Client: The target is a type III secretion system chaperone from Comamonadaceae.

Target sequence: MPTLDFPGLVQRYCQSVRLPSPVLDNGALCVIEPEDSSAVILAWDEERDDVVIIVPLDTRSAELDRQQAHDILCAAFVGQNLRGAAVGIDPTTGVLTLWRRLAGEAASLSRLTLDIRNTIEVAQELRR

Starting antibody Fv, with heavy (HC) and light (LC) chains each numbered sequentially: VH: QVQLVQSGAEVKKPGESLKISCKGSGYTFTDDHIGWVRQKPGKGLEWVGIINPSLSLTRYSPSFQGLVTFSADKSSSTAYLQWSSLQASDTAIYYCARRDVGGGHAGLDVWGQGTTVTVSS VL: QSVLTQPPSASGTPGQRVTISCSGGSSNFRVYEINWYQQLPATAPKLLIYNNNKRPSGVSDRFSGSKSGTSASLAISGLQSVDEADYFCAAALFFLNRHLFGGGTKLTVL

A model of the two together, with the target as the first chain:
Amino acid sequence: MPTLDFPGLVQRYCQSVRLPSPVLDNGALCVIEPEDSSAVILAWDEERDDVVIIVPLDTRSAELDRQQAHDILCAAFVGQNLRGAAVGIDPTTGVLTLWRRLAGEAASLSRLTLDIRNTIEVAQELRR
Amino acid sequence: QVQLVQSGAEVKKPGESLKISCKGSGYTFTDDHIGWVRQKPGKGLEWVGIINPSLSLTRYSPSFQGLVTFSADKSSSTAYLQWSSLQASDTAIYYCARRDVGGGHAGLDVWGQGTTVTVSS
Amino acid sequence: QSVLTQPPSASGTPGQRVTISCSGGSSNFRVYEINWYQQLPATAPKLLIYNNNKRPSGVSDRFSGSKSGTSASLAISGLQSVDEADYFCAAALFFLNRHLFGGGTKLTVL
């Protein structure tokens, strides 16, 4: 099976949105800032051949009460209220984090662009 | 207490196969992951990769992909590192180490004592 | 080459404070968990600092870690002869099981 050209894909994405050429760690990880104050982590899960798109939120899990946590879990059910994204807690920071996977076989510039945009927009909606 | 005990030193010739072991005790073996780390004589630490024994999921460092195989036996709480054909450049100490998944961090908190592998003609 | 750069050596005298640096090459460094390992002569490494600045149970508070921007530091206060060892930083990502070791720093206690 062909392996995803993750470095090439991310480079084309950055060029298309007029960001600087990405700096990749071992060809598999970069951080970009396509909009004001939003960091997007793009990673290549080489074992699954997926792109992982990660957007940290500003909220720490310890700041959530029971009802807020319940509501977030409901919104995340099958991704229905998060435009297909999942939500979790980054164990390093304790911060709520949106994430999604894009299968390498489906990864195109247009699909990556859409998935990044949708994830950022959900993040903006949740911060409100 | 949590321990990882590795099999004894090995002296091998190029082209021979080898399987070394790492037995965990004092914790639920399938709750956590086992990483493998190589240290060549007089050199630093190199990441070889990691296995999730519960799901038999492996992730190899790119420089080791295709050169080694990880496996685990849940019933004996033992992880294995295996070569099909050793080279002299495989001469090193090989450590296993636990990543405590429930701890929410990526640190390797418990290490085996290491297995010295010597490959010479 | 290692993504993480450490000085190959460091030294100090008993009672002093010594710092060991660990530098990343890009802003990507900010997303990694930085861990520190101590390796005493002829022994297995030991986790000294995890998650940038946390100490496992049983590790002396003379050891502290910090991380900012593109670098991290291990500080050893009240230096003792038993601290003579190799020290490795490691950059890790929990969700991808990625680990990257620095080249190591040999600490000599004069």

Consultant: All the structures and binding outcomes here are computed predictions, not measurements.

Client: Is the HC G104D + LC Y32F variant predicted to hold the target as well as the starting design?

Consultant: No, less well, so the starting design remains the current lead. LC Y32 hydrogen-bonds to target D25 and rests against D25 and L29, while HC G104 only grazes target P91 and T92. The variant cannot be placed reliably. Phenylalanine's missing hydroxyl may be responsible, but so may the new charge.

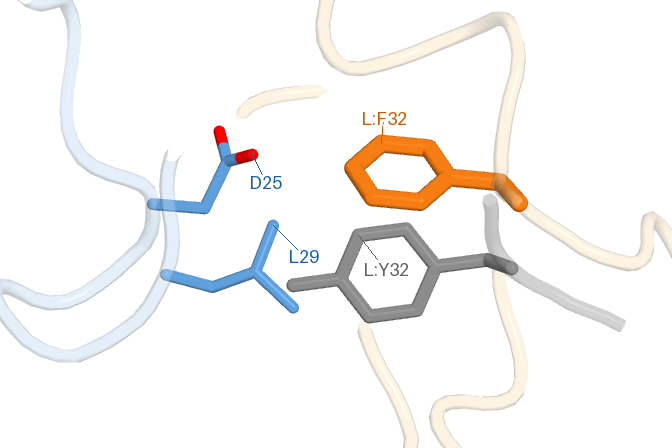
LC Y32F beside target D25 and L29, with the old side chain gray, the new one orange and target residues blue. Each close-up shows one of several predicted models, with close polar atoms joined by dashes; some don't hold up in repeat predictions, and the text doesn't count them.

Client: Is LC N28L + LC Y32L predicted to strengthen or weaken binding?

Consultant: To weaken it greatly, with no dependable binding geometry. LC N28 hydrogen-bonds to target D25 and to the backbone of target V23, L29 and V31. Leucine side chains can replace neither those bonds nor the tyrosine's, which probably explains the loss.

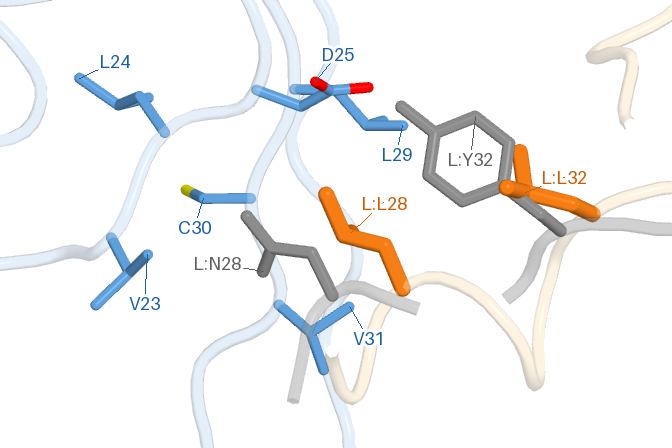
LC N28L + LC Y32L with target V23, D25, L29 and V31.

Client: Does LC Y32M + LC F95V loosen or tighten the modelled grip?

Consultant: It loosens it, and the variant's position is uncertain. Methionine lacks the hydroxyl for target D25, and valine is probably too short to cover target A43 and I54 as the LC F95 ring does.

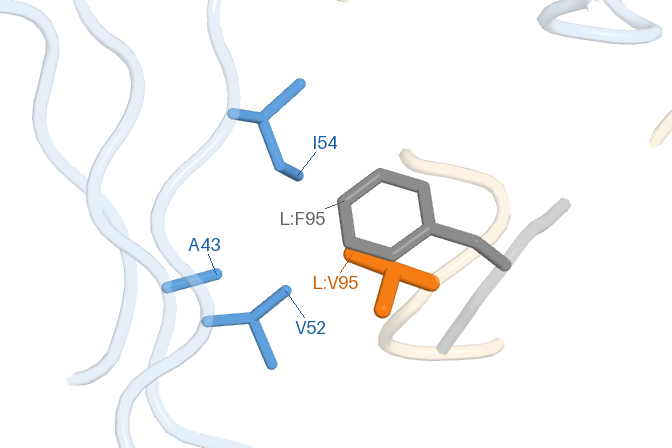
LC F95V with target A43, V52 and I54.

Client: Is HC G103T + LC R98W expected to hold on as well as the current lead?

Consultant: Yes, and far better, so it becomes the current lead. Where arginine only brushes target N26 and A28, tryptophan lies against D25, N26, A28 and L29. That broad contact seems to outweigh losing LC N28's bond to the target L29 backbone and LC Y32's packing against target D25. HC 103 makes no lasting contact before or after, though an indirect contribution is possible.

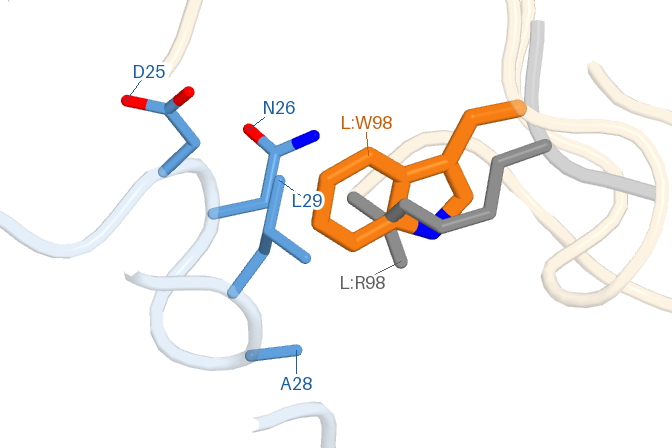
LC R98W with target D25, N26, A28 and L29.

Client: Does LC N28F + LC E33N strengthen or weaken predicted binding?

Consultant: It weakens it sharply. Phenylalanine touches target V23, L24, D25, L29 and V31 but gives up asparagine's hydrogen bonds, suggesting that packing cannot replace them. LC 33 skims target T92 either way. New HC hydrogen bonds reach target E47 and N26, but the salt bridges from HC R59 to target D45 and LC R30 to target E33 disappear.

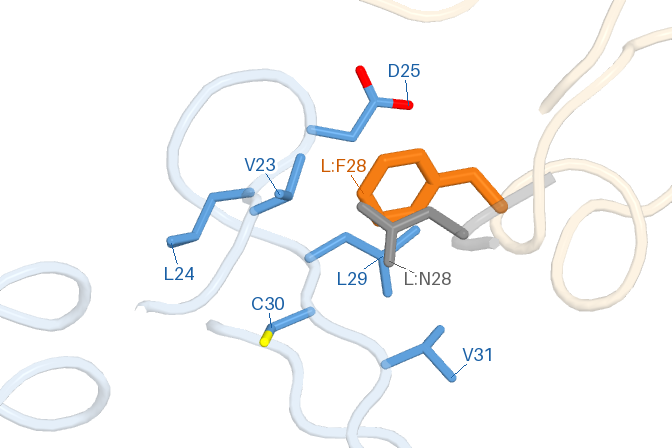
LC N28F with target V23, L24, D25, L29 and V31.

Client: What does LC L96R + LC W98R do to the predicted grip?

Consultant: It weakens it severely, leaving no trustworthy pose. The mutations remove the leucine lying against target D45 and the tryptophan covering target D25, N26, A28 and L29. Nearby acidic residues apparently do not make arginine a good substitute for that packing.

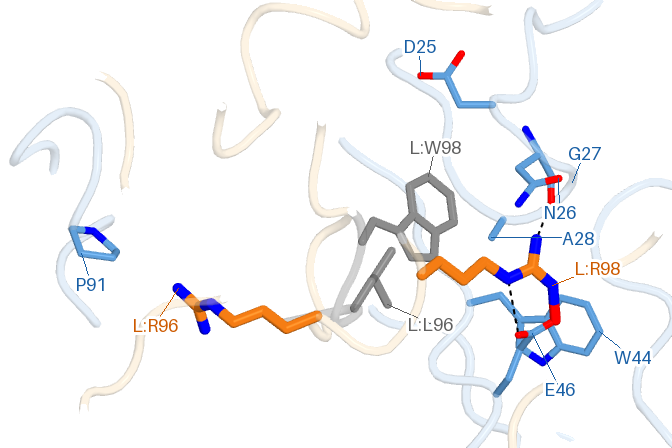
LC L96R + LC W98R with target D25, N26, A28, W44 and E46.

Client: In the model, does HC G104L + LC Y32V still hold on as well?

Consultant: No, much less well. Leucine gains packing against target P91, but valine loses the bond to target D25 and hardly reaches L29. Other polar contacts appear, and HC R59 switches from target D45 to E46, while LC L96 leaves target D45 and LC W98 leaves target A28. Losing the tyrosine is a plausible cause.

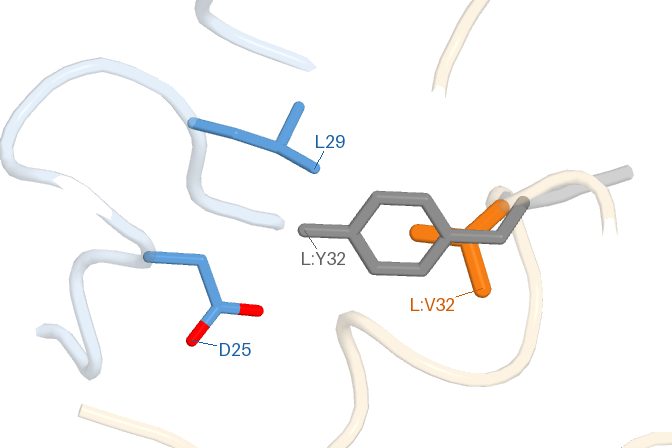
LC Y32V with target D25 and L29.

Client: Is LC V31F + LC L100R predicted to bind more strongly or more weakly?

Consultant: Far more weakly, with no reliable placement. LC V31 fits against target V31 and I41, where a ring may be too bulky. LC L100 only grazes target N26, but adding a charge there could also hurt.

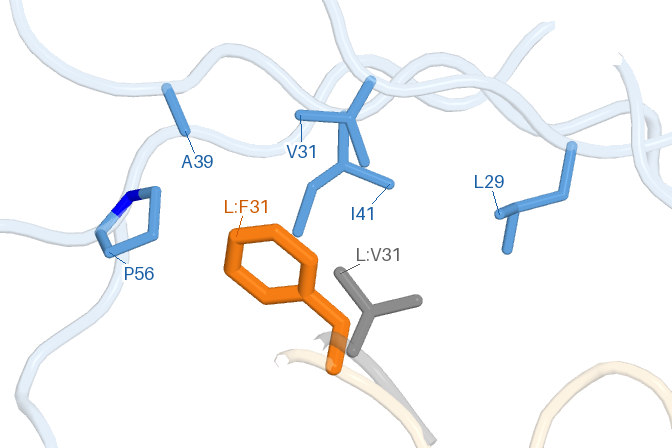
LC V31F with target L29, V31, A39 and I41.

Client: Does LC N28M + LC N97K weaken or strengthen the computed grip?

Consultant: It weakens it greatly, and the new contacts are uncertain. LC N97 scarcely meets target E47, so suspicion falls mainly on methionine, which cannot reproduce LC N28's bonds to target D25 and the V23 and V31 backbone.

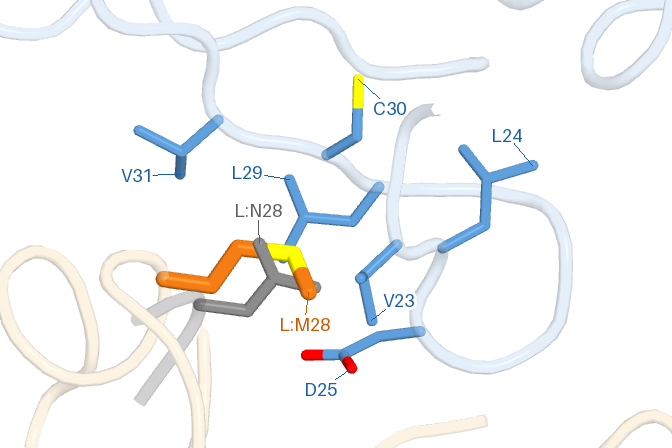
LC N28M with target V23, D25, C30 and V31.

Client: Is HC H33W + HC H105N expected to hold on as well as the current lead?

Consultant: Yes, and better, so both mutations carry forward. Neither new side chain touches the target steadily, and HC 105 gives up packing against target P91. Elsewhere, HC R59 replaces HC L57 against target E47, LC E33 replaces LC N51 in packing against target T92, and LC F94 gains contact with target P91. The benefit may be indirect; these contacts do not clearly explain it.

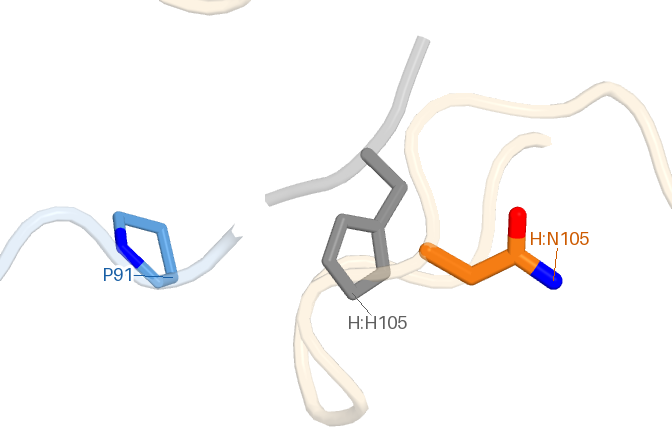
HC H105N with target P91.

Client: Is HC G104P + LC S26L predicted to strengthen or weaken binding?

Consultant: To weaken it greatly. Proline settles against target P91, and LC 26 shifts from target V23 to D25. LC S27 takes over the V23 contact, and the backbones of LC S27 and N28 bond to target D25. These gains do not explain the loss, though strain in either loop might.

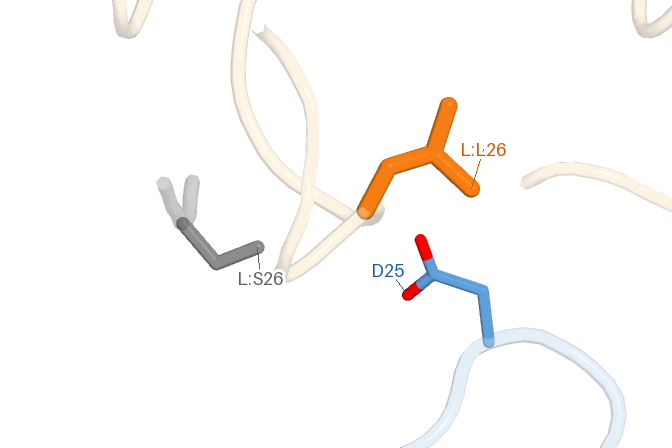
LC S26L with target D25, the old binder laid onto the new pose.

Client: Does LC N28T + LC F94W loosen or tighten the modelled grip?

Consultant: It loosens it drastically, and no convincing pose emerges. Threonine is polar but may be too short to make asparagine's hydrogen bonds. Tryptophan may also crowd target P91 and T92, where LC F94 sits.

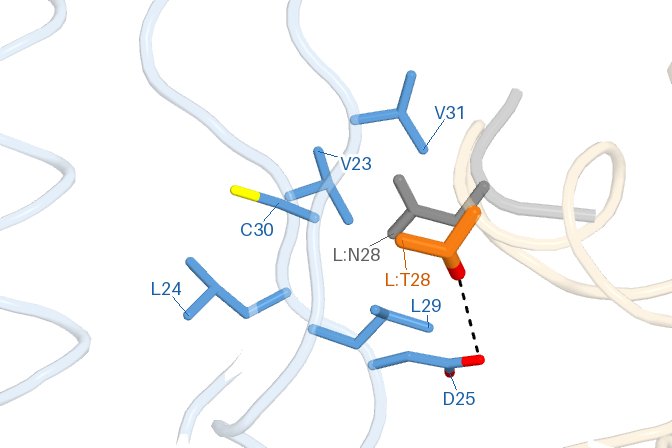
LC N28T with target V23, D25, C30 and V31.

Client: Is HC R99Y + HC G104Y predicted to hold the target as well as before?

Consultant: Yes, and better, making it the current lead. Where glycine merely skims target P91 and T92, HC Y104 lies against I89, P91, T93 and G94 and hydrogen-bonds to S61. HC A106 also meets target T92, and LC E33 moves to target T93. A ring with a polar tip seems to suit this patch, although HC Y99, which like the arginine makes no stable contact, may help indirectly.

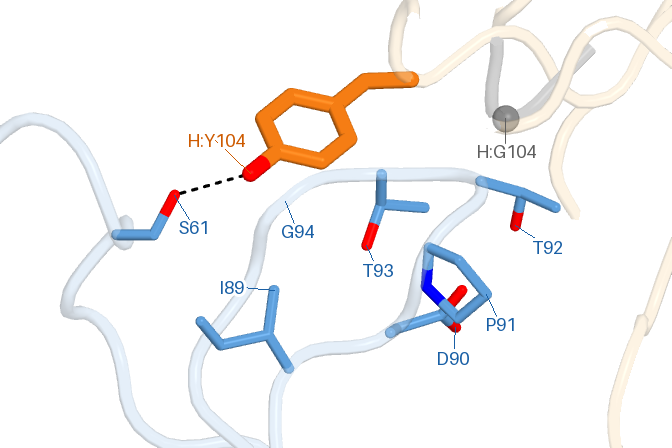
HC G104Y with target S61, I89, P91, T93 and G94.

Client: Does LC F94G + LC W98R strengthen or weaken predicted binding?

Consultant: It weakens it. Glycine only brushes the target loop at P91 and T92, and arginine keeps none of tryptophan's steady contacts. LC R30 gains packing against target V31, apparently too little to offset the missing rings.

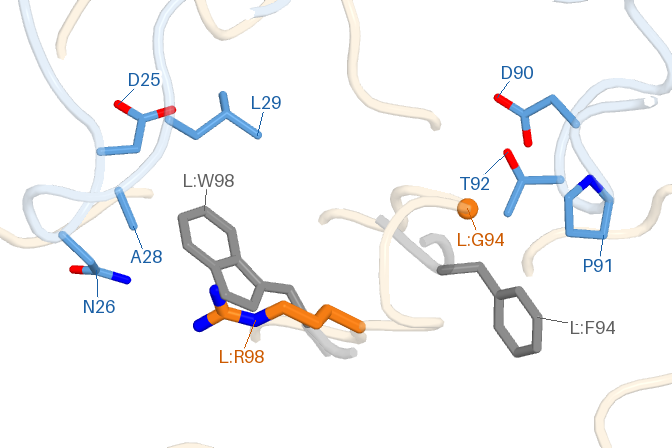
LC F94G + LC W98R with target D25, N26, A28, L29, P91 and T92.

Client: How does HC V101D + LC R30N affect the expected grip?

Consultant: It weakens it greatly. LC 30 loses its salt bridge and packing with target E33, and HC 101 loses a faint touch on target P91. HC R59's bridge to target D45 and LC Y32's packing against target L29 also go. The lost charge pairs are a likely cause.

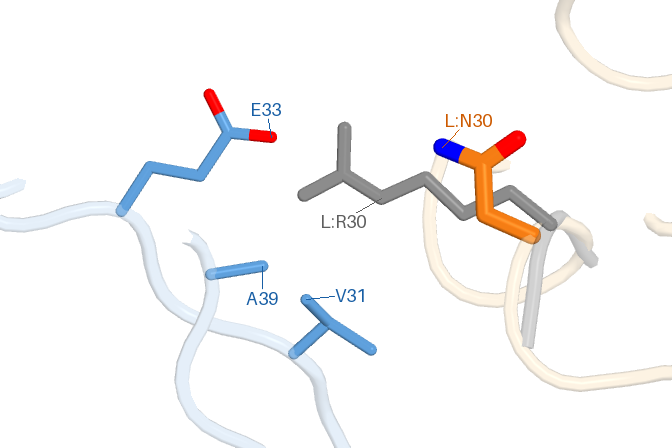
LC R30N with target V31, E33 and A39.

Client: In the model, does LC Y32S + LC E33S still hold on as well?

Consultant: No, far less well, and its placement is unresolved. Serine is probably too short to reach target D25 and L29 as LC Y32 does, despite its hydroxyl. The glutamate resting against target T93 is removed too.

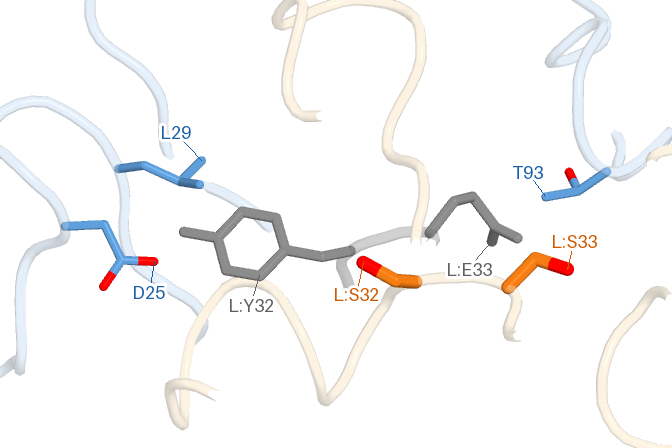
LC Y32S + LC E33S with target D25, L29 and T93.

Client: Is LC F94D + LC L96P predicted to strengthen or weaken binding?

Consultant: To weaken it severely, with no reliable pose. Aspartate puts a charge where a ring meets target P91 and T92. Proline removes the leucine lying against target A43 and D45 and may distort CDR-L3.

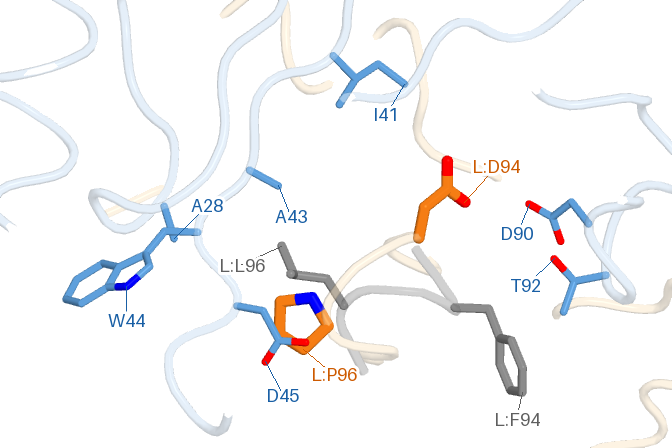
LC F94D + LC L96P with target A43, D45, D90 and T92, the variant laid onto the earlier design's pose.

Client: Which design is best overall?

Consultant: The one carrying HC H33W + HC R99Y + HC G103T + HC G104Y + HC H105N + LC R98W. It is predicted to bind far better than the start, with a confidently modelled interface.

Its sequence: VH: QVQLVQSGAEVKKPGESLKISCKGSGYTFTDDWIGWVRQKPGKGLEWVGIINPSLSLTRYSPSFQGLVTFSADKSSSTAYLQWSSLQASDTAIYYCARYDVGTYNAGLDVWGQGTTVTVSS VL: QSVLTQPPSASGTPGQRVTISCSGGSSNFRVYEINWYQQLPATAPKLLIYNNNKRPSGVSDRFSGSKSGTSASLAISGLQSVDEADYFCAAALFFLNWHLFGGGTKLTVL

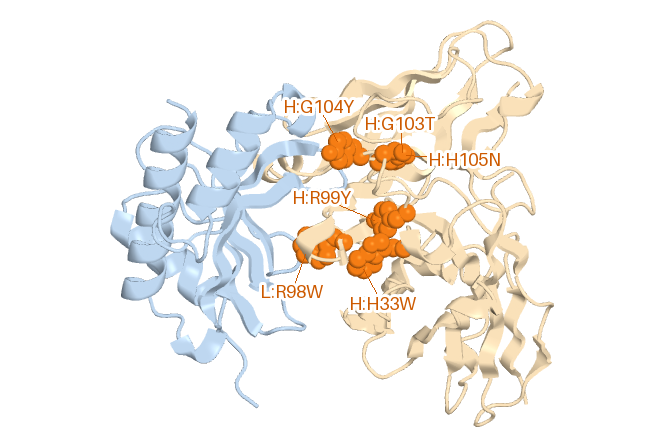
The whole final complex, with the target pale blue, the binder pale orange and side chains that differ from the start as orange spheres.

Client: What does this target want from a binder?

Consultant: The predictions favor precise hydrogen bonding around target D25: asparagine at LC 28, which also bonds to the nearby target backbone, and tyrosine at LC 32. They favor broad rings too, with LC W98 over target D25, N26, A28 and L29, LC F94 on the target P91 loop, and HC Y104 reaching from that loop to target S61.

Hydrophobic LC V31, L93, F95 and L96 cover the target's strands, while LC R30 pairs with target E33 and HC R59 with target D45 and E47.

The predictions argue against replacing LC N28 or Y32, shrinking the aromatic side chains, enlarging LC V31, removing LC R30, or putting charges or proline into the packing positions of CDR-L3. Because the mutations come in pairs, each position's individual importance remains an inference.